A leucine touched by both helices of the starting binder lay among the charged side chains of this site on the core-binding (CB) domain-containing protein from Streptomyces. The binder was a 64-residue minibinder. Every structure and binding verdict here came from computation rather than experiment.

Target: MPYDRWHKSRPKDGESTCKEHGKVPTRDHGTGKRWQARWRNREDVQQTELFRTEVEARRHETKMRSGVDDGSYINPRAGEVRVSELALTWLKGHEHKNPRTYRRHKERILLHVVTTAVGKMRVKDVNASSLLDWLHDRRRLLESSTLRLVFDNLRAVFDLAVDDSLIPKNPCLAKSVQDAKPKR

Starting binder: QSFSEEDRDKIMDILEALAIALVKAMDRKDESGSEEDQEEVERLEKLLQKVQKIYMEYQKANAQ

Modelled complex:
């Protein structure tokens, strides 16, 4: 059950109730978001998040508890990282490799992912339509073989997002995106 | 018409630094909501796009 921040859970007998809700208020009554969702992560640490309504908070608790139970837990703020940030992290992981390969990865990522509209999006917000728009835009600038290499790099960035539990599924794998990707 | 390898590396370093600065500015703007922070985001976006466009134009003109 979500926690009601605006009212006491265990009021003493004889305490005055608020007119709006008929419950004994706390000092936080009427301030901020009323409902606190509460759940425990896989490390048995209590997590919390505030919501305006009880329904939103209860839905979030159910989602988080279900994910923890079946091992598909996703941190509720995980997908708020930007694609550009994740792409730069991915690129850093290649820094110790062959210098020529690293330079090519860096060029592709910086020119066609990080500095583009998709790079500004939060990872959780990227869908098939976003990727189709990105492919259409880049196709105007790049030969098919080069665009495929860039697409493969972006897919690897979203694979990292899945590996780090930032999103549940790689959006590059959508059928419409797979059908639209350039041939090798 | 074409860049030397040293020039390419310098431009790539500039693009990376601008991209990092832009991300930080976008996060500050999301936190503060101020017009000053929004103006900085717009300034960095314009500068980044200008550098990117210049690099891509030279890259297209590059003879192998």
């Amino acid at each position: 059950m979500p926690y009601d921040r605006w009212h006491k859970s265990r009021p003493k007998d004889g305490e005055s109730t608020c007119k709006e809700h008929g419950k004994v208020p706390t000092r936080d009554h009427g301030t901020g978001k009323r409902w606190q969702a509460r759940w425990r992560n896989r490390e048995d640490v209590q997590q919390t998040e505030l919501f305006r309504t009880e329904v939103e908070a209860r839905r979030h608790e159910t989602k988080m508890r279900s994910g923890v139970d079946d091992g598909s837990y996703i941190n509720p703020r995980a997908g708020e990282v930007r694609v550009s940030e994740l792409a730069l992290t991915w690129l850093k992981g290649h820094e110790h490799k062959n210098p020529r390969t690293y330079r090519r990865h860096k060029e592709r990522i910086l020119l066609h992912v990080v500095t583009t509209a998709v790079g500004k999006m939060r990872v959780k917000d990227v869908n098939a339509s976003s990727l189709l728009d990105w492919l259409h835009d880049r196709r105007r600038l790049l030969e098919s073989s080069t665009l495929r290499l860039v697409f493969d790099n972006l897919r690897a960035v979203f694979d990292l997002a899945v590996d780090d539990s930032l999103i549940p599924k790689n959006p590059c794998l959508a059928k419409s995106v797979q059908d639209a990707k350039p041939k090798r | 018409q074409s860049f030397s390898e040293e020039d390419r590396d310098k431009i790539m370093d500039i693009l990376e630094a601008l991209a990092i600065a832009l991300v930080k500015a976008m996060d500050r703007k999301d936190e503060s909501g101020s017009e000053e922070d929004q103006e900085e985001v717009e300034r960095l976006e314009k500068l980044l796009q200008k550098v990117q466009k210049i690099y891509m134009e030279y890259q297209k003109a590059n003879a192998q």

That leucine was L111. Below, residues numbered 82 or higher belong to the target, and all others to the binder. Each mutant was compared with the template, the best design so far, and its mutations were carried forward only if it replaced that template.

## Mutant 1: E5D

E5, on the binder's first helix, formed a salt bridge with R103. With E5D, the binder was predicted to bind just as tightly. The shorter aspartate kept the bridge, suggesting that either acid could reach.

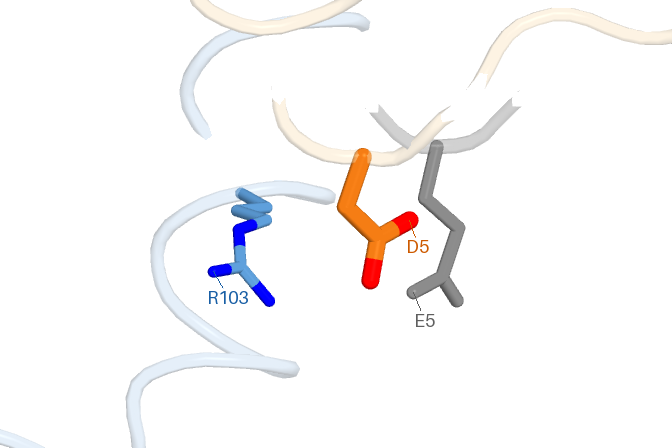
E5D beside R103, with the old side chain gray, the new one orange and target residues blue. The close-ups each come from a single predicted structure, whose polar contacts are dashed; the text goes by what most predictions agree on, which may be fewer bonds.

## Mutant 2: D13Y+Y55F

D13 paired with K106, while Y55, on the second helix, lay against E107 and L111 and hydrogen-bonded to E107. When D13Y+Y55F was introduced, the computed verdict was no change. Y13 found no steady partner, and F55 kept only the packing. Neither polar contact seemed essential, though new contacts with L88 may have compensated.

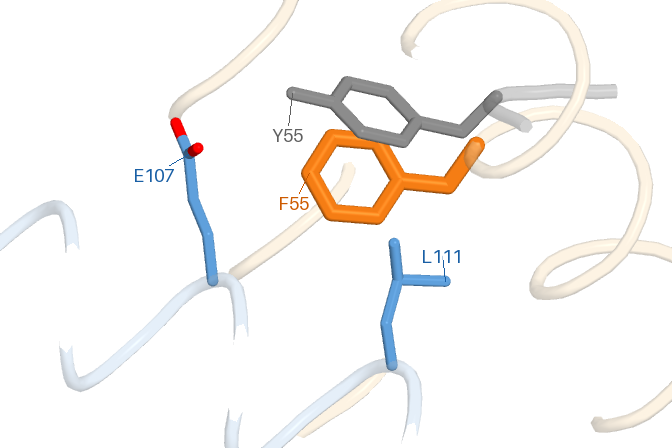
Y55F with target E107 and L111.

## Mutant 3: L15F+Y55R

L15 only grazed L110 and L111, and Y55 contacted E107 and L111. The predicted call on L15F+Y55R was no difference. F15 settled against both leucines and T115, but R55 touched only L111, forming no salt bridge with E107. Gains and losses may have cancelled.

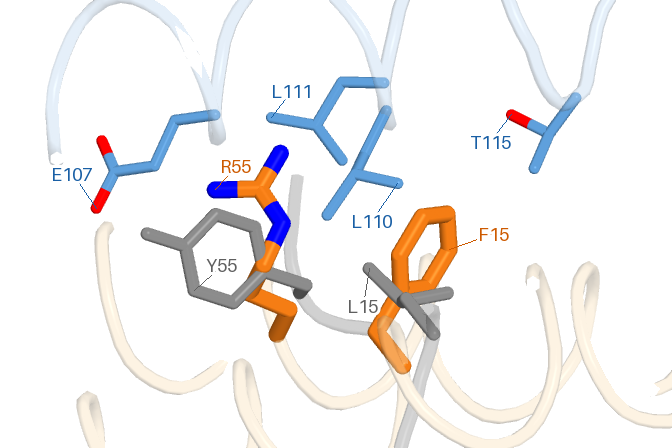
L15F+Y55R with target E107, L110, L111 and T115.

## Mutant 4: A19E+M26Y

On the first helix, A19 brushed V114, and M26 rested against R82 and K120. Per the model, A19E+M26Y probably lowered affinity sharply. E19 hydrogen-bonded to S84 and pressed on L88 and V114, Y26 lost K120, and the D27–R82 bridge disappeared. Putting a charge against hydrophobic residues may have been costly, but neither mutation was tested alone.

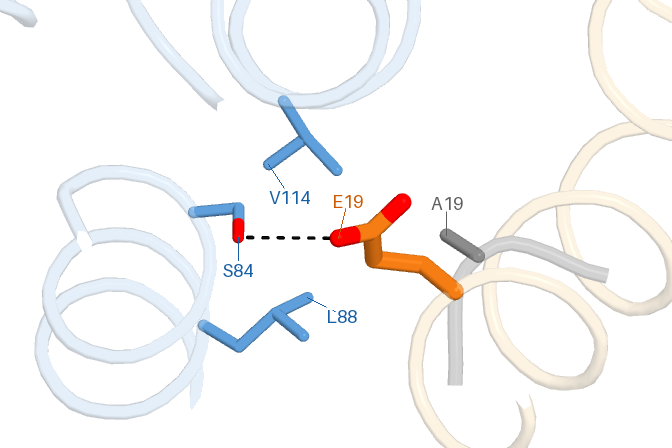
A19E with target S84, L88 and V114.

## Mutant 5: L15F

L15 still made only glancing contact with L110 and L111. With L15F alone, the binder appeared in the model to bind just as tightly. The ring packed on both leucines and T115, but Q52 lost its hydrogen bond to T115, as in mutant 3, possibly offsetting the gain.

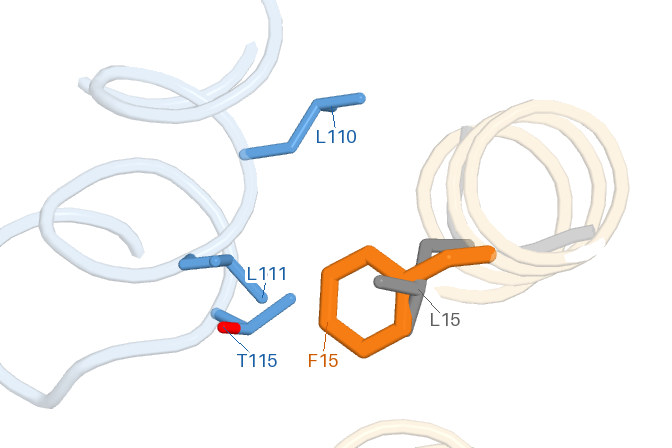
L15F with target L110, L111 and T115.

## Mutant 6: E45D

E45, on the second helix, lay against K120 and formed a salt bridge with it. Once E45D was introduced, the predicted verdict was improvement, and this mutant became the template. D45 kept the bridge, Q49 gained a hydrogen bond to the T115 backbone, and E16 and V23 reached L88 and R82, respectively. The shorter acid may have let the binder seat better.

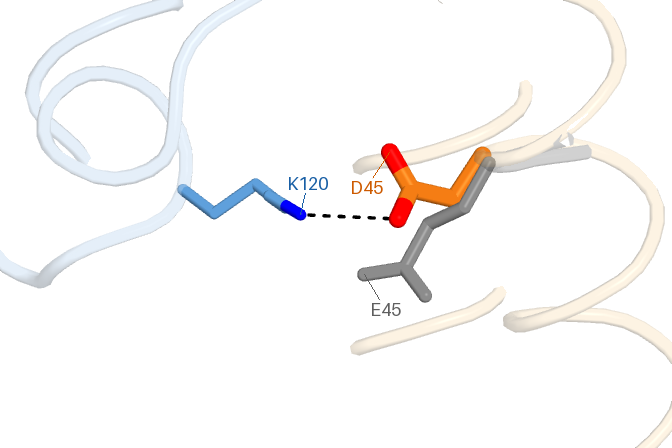
E45D with target K120, the old binder overlaid on the new pose.

## Mutant 7: L15M+K53Q

In the new template, L15 packed on L110, while K53, on the second helix, had no steady partner. For L15M+K53Q, the computed call was better, and both mutations joined E45D in the template. M15 reached both leucines, A19 packed on V114, and Q52 hydrogen-bonded to the L110 backbone, although mutant 6's added contacts were lost or rearranged. Flexible methionine plausibly fitted the leucines well, but Q53, despite making no steady contact, may also have contributed.

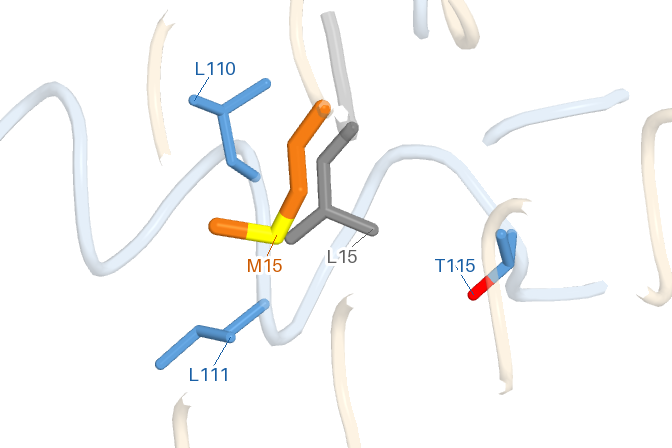
L15M with target L110, L111 and T115.

## Mutant 8: V23I

V23, on the first helix, rested against E85. According to the model, V23I probably did not alter affinity. Isoleucine also reached S84, but these polar neighbours presumably offered little reward for extra hydrophobic bulk.

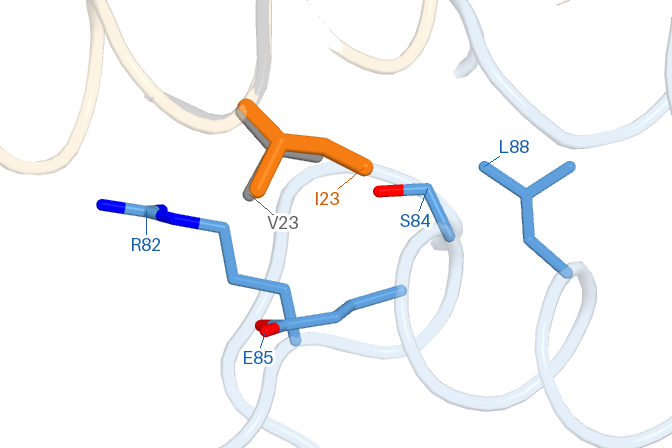
V23I with target R82, S84, E85 and L88, the old binder overlaid on the new pose.

## Mutant 9: D7E

D7, early in the first helix, had no steady target contact. With D7E, predicted binding was just as tight. E7 likewise found no partner, as might be expected of a position outside the interface.

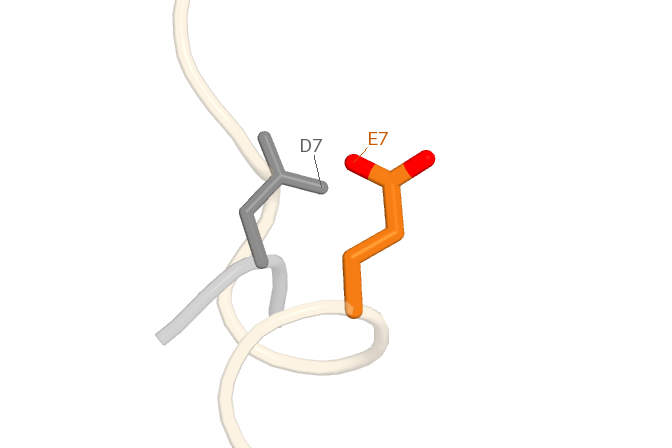
D7E, with no target residue close enough to be drawn.

## Mutant 10: E5D

In this template, E5 both packed on R103 and bridged to it. When E5D was introduced again, the modelled verdict was no change. D5 preserved both interactions, so side-chain length again seemed unimportant here.

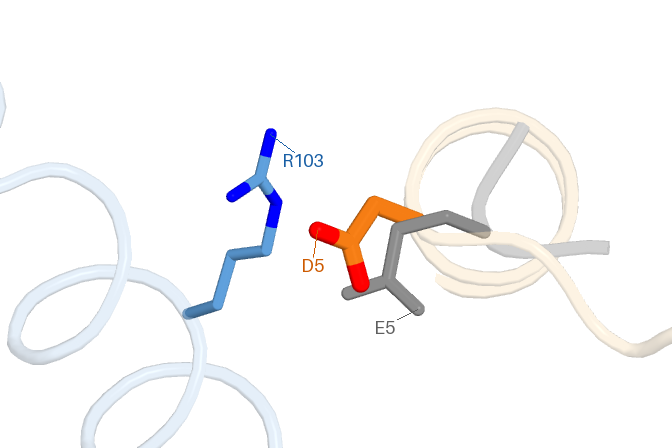
E5D with target R103.

## Mutant 11: M15L+E16D

M15 packed on L110 and L111, while E16 lay against K106 and L110 and formed a salt bridge with K106. The predicted call on M15L+E16D was far worse. L15 only skimmed the leucines, D16 lost K106, and the A19–V114 contact vanished. Both shorter side chains seemed to lack reach, though their effects could not be separated.

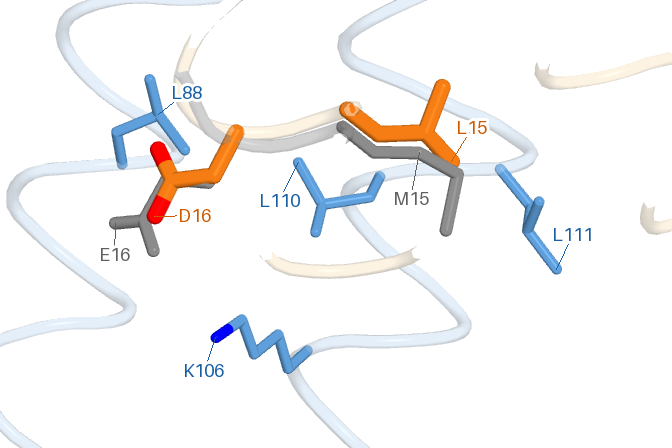
M15L+E16D with target L88, K106, L110 and L111.

## Mutant 12: D9R+Q52E

D9 paired with R103. Q52, on the second helix, packed on L111 and T115 and hydrogen-bonded to T115 and the L110 backbone. Per the model, D9R+Q52E probably caused a large drop in affinity. R9 had no steady partner, and E52 retained only T115. Unlike glutamine, charged glutamate cannot donate a hydrogen bond to a backbone carbonyl, a plausible cause, although R103 may also have repelled R9.

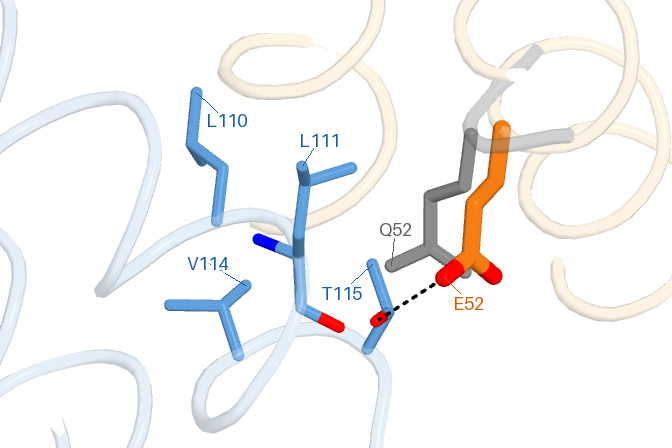
Q52E with target L110, L111, V114 and T115.

## Mutant 13: E5A+Q59E

E5 bridged to R103, and Q59, late in the second helix, hydrogen-bonded to E107. With E5A+Q59E, the binder was predicted to hold on just as tightly. Both E5 and D9 bridges to R103 disappeared, and E59 sat near the like charge of E107. Solvent may have softened charge effects at this end of the interface.

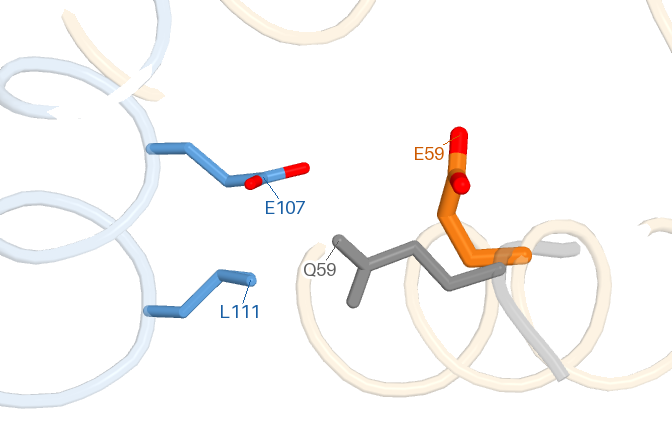
Q59E with target E107 and L111.

## Mutant 14: A19H+Y55F

A19 packed on V114, while Y55 contacted L111 and hydrogen-bonded to E107. After A19H+Y55F was introduced, the computed verdict was severe impairment. H19 hydrogen-bonded to S84 and met L88 and V114, F55 lost its hydrogen bond, and the E16–L110 and Q49–T115 contacts disappeared. Y55F had been tolerated in mutant 2, so suspicion fell, without proof, on a large polar residue crowding position 19, echoing mutant 4.

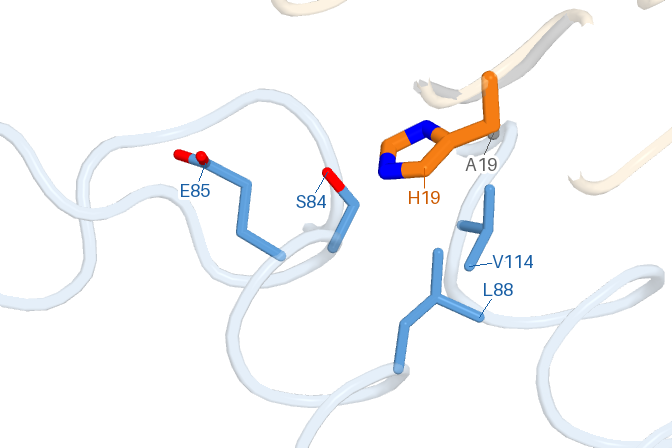
A19H with target S84, E85, L88 and V114, the old binder overlaid on the new pose.

## Mutant 15: M12L+Q59K

M12, on the first helix, lay against K106, E107 and L110, and Q59 hydrogen-bonded to E107. For M12L+Q59K, the model's call was no difference. L12 kept the same partners, and K59 formed a salt bridge with E107, perhaps merely trading one polar interaction for another of similar worth.

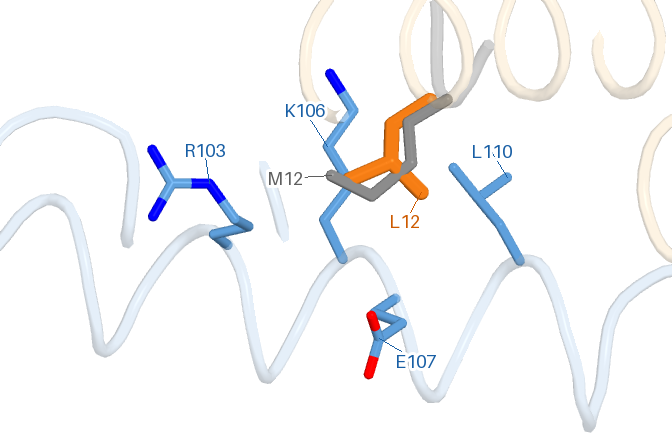
M12L with target R103, K106, E107 and L110.

## Mutant 16: Q59K

Q59's only partner was E107. In the model, Q59K alone probably left affinity unchanged. The salt bridge formed again, but with amide, acid and base all tolerated, position 59 seemed to contribute little.

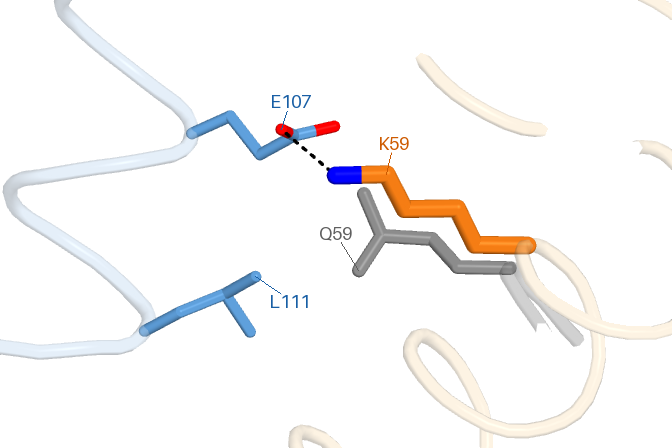
Q59K with target E107 and L111.

## Mutant 17: D27Q

D27, late in the first helix, bridged to R82 and R122 but sat near the like-charged E85. With D27Q, the binder was expected to bind just as tightly. Q27 gave up the bridges and hydrogen-bonded to E85, so relieved repulsion may have balanced lost attraction.

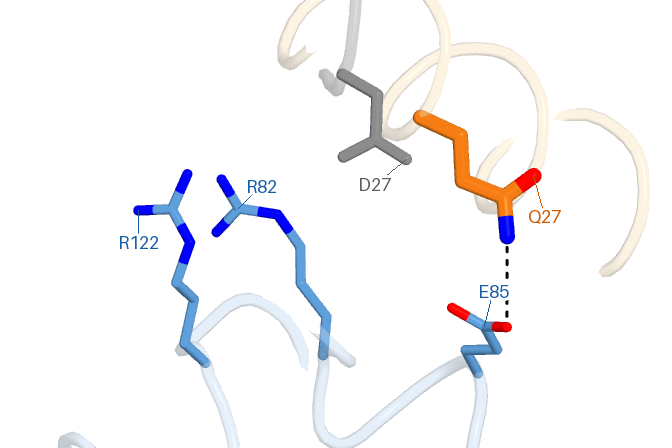
D27Q with target R82, E85 and R122.

## Mutant 18: M12L

M12 packed on K106, E107 and L110. When M12L was introduced alone, the predicted verdict was no change. Leucine touched the same residues, suggesting that either hydrophobic side chain filled this space adequately.

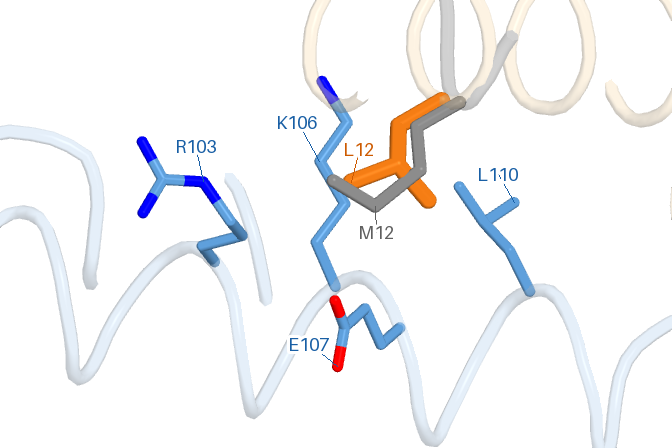
M12L with target R103, K106, E107 and L110.

## What the target wanted

The best design was mutant 7, carrying L15M+E45D+K53Q. It was predicted to bind far better than the starting binder, with a confidently modelled interface.

Final binder: QSFSEEDRDKIMDIMEALAIALVKAMDRKDESGSEEDQEEVERLDKLLQKVQQIYMEYQKANAQ

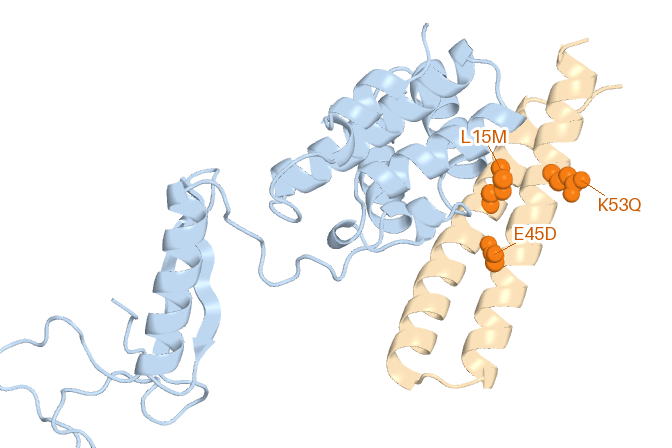
The final complex, with the target pale blue, the binder pale orange and side chains that differ from the start as orange spheres.

The predictions favored hydrophobic cover for L110 and L111: methionine or leucine at binder position 12, methionine at 15 and an aromatic ring at 55. Around this patch, they favored a long acid at 16 for K106, a small residue at 19 against V114, and glutamine at 52 for T115 and the nearby backbone. These preferences rested largely on paired mutations. The only predicted gain isolated to a single mutation was aspartate at 45, facing K120.

M26 and D30 met the basic cluster of R82, K120 and R122, though D30 was never varied. Positions 5, 23, 27 and 59 tolerated the substitutions tried, and an added salt bridge alone brought no predicted gain. The combinations to avoid, by these predictions, were those that put a large polar residue at 19, shortened 15 and 16 together, or paired an acid at 52 with arginine at 9.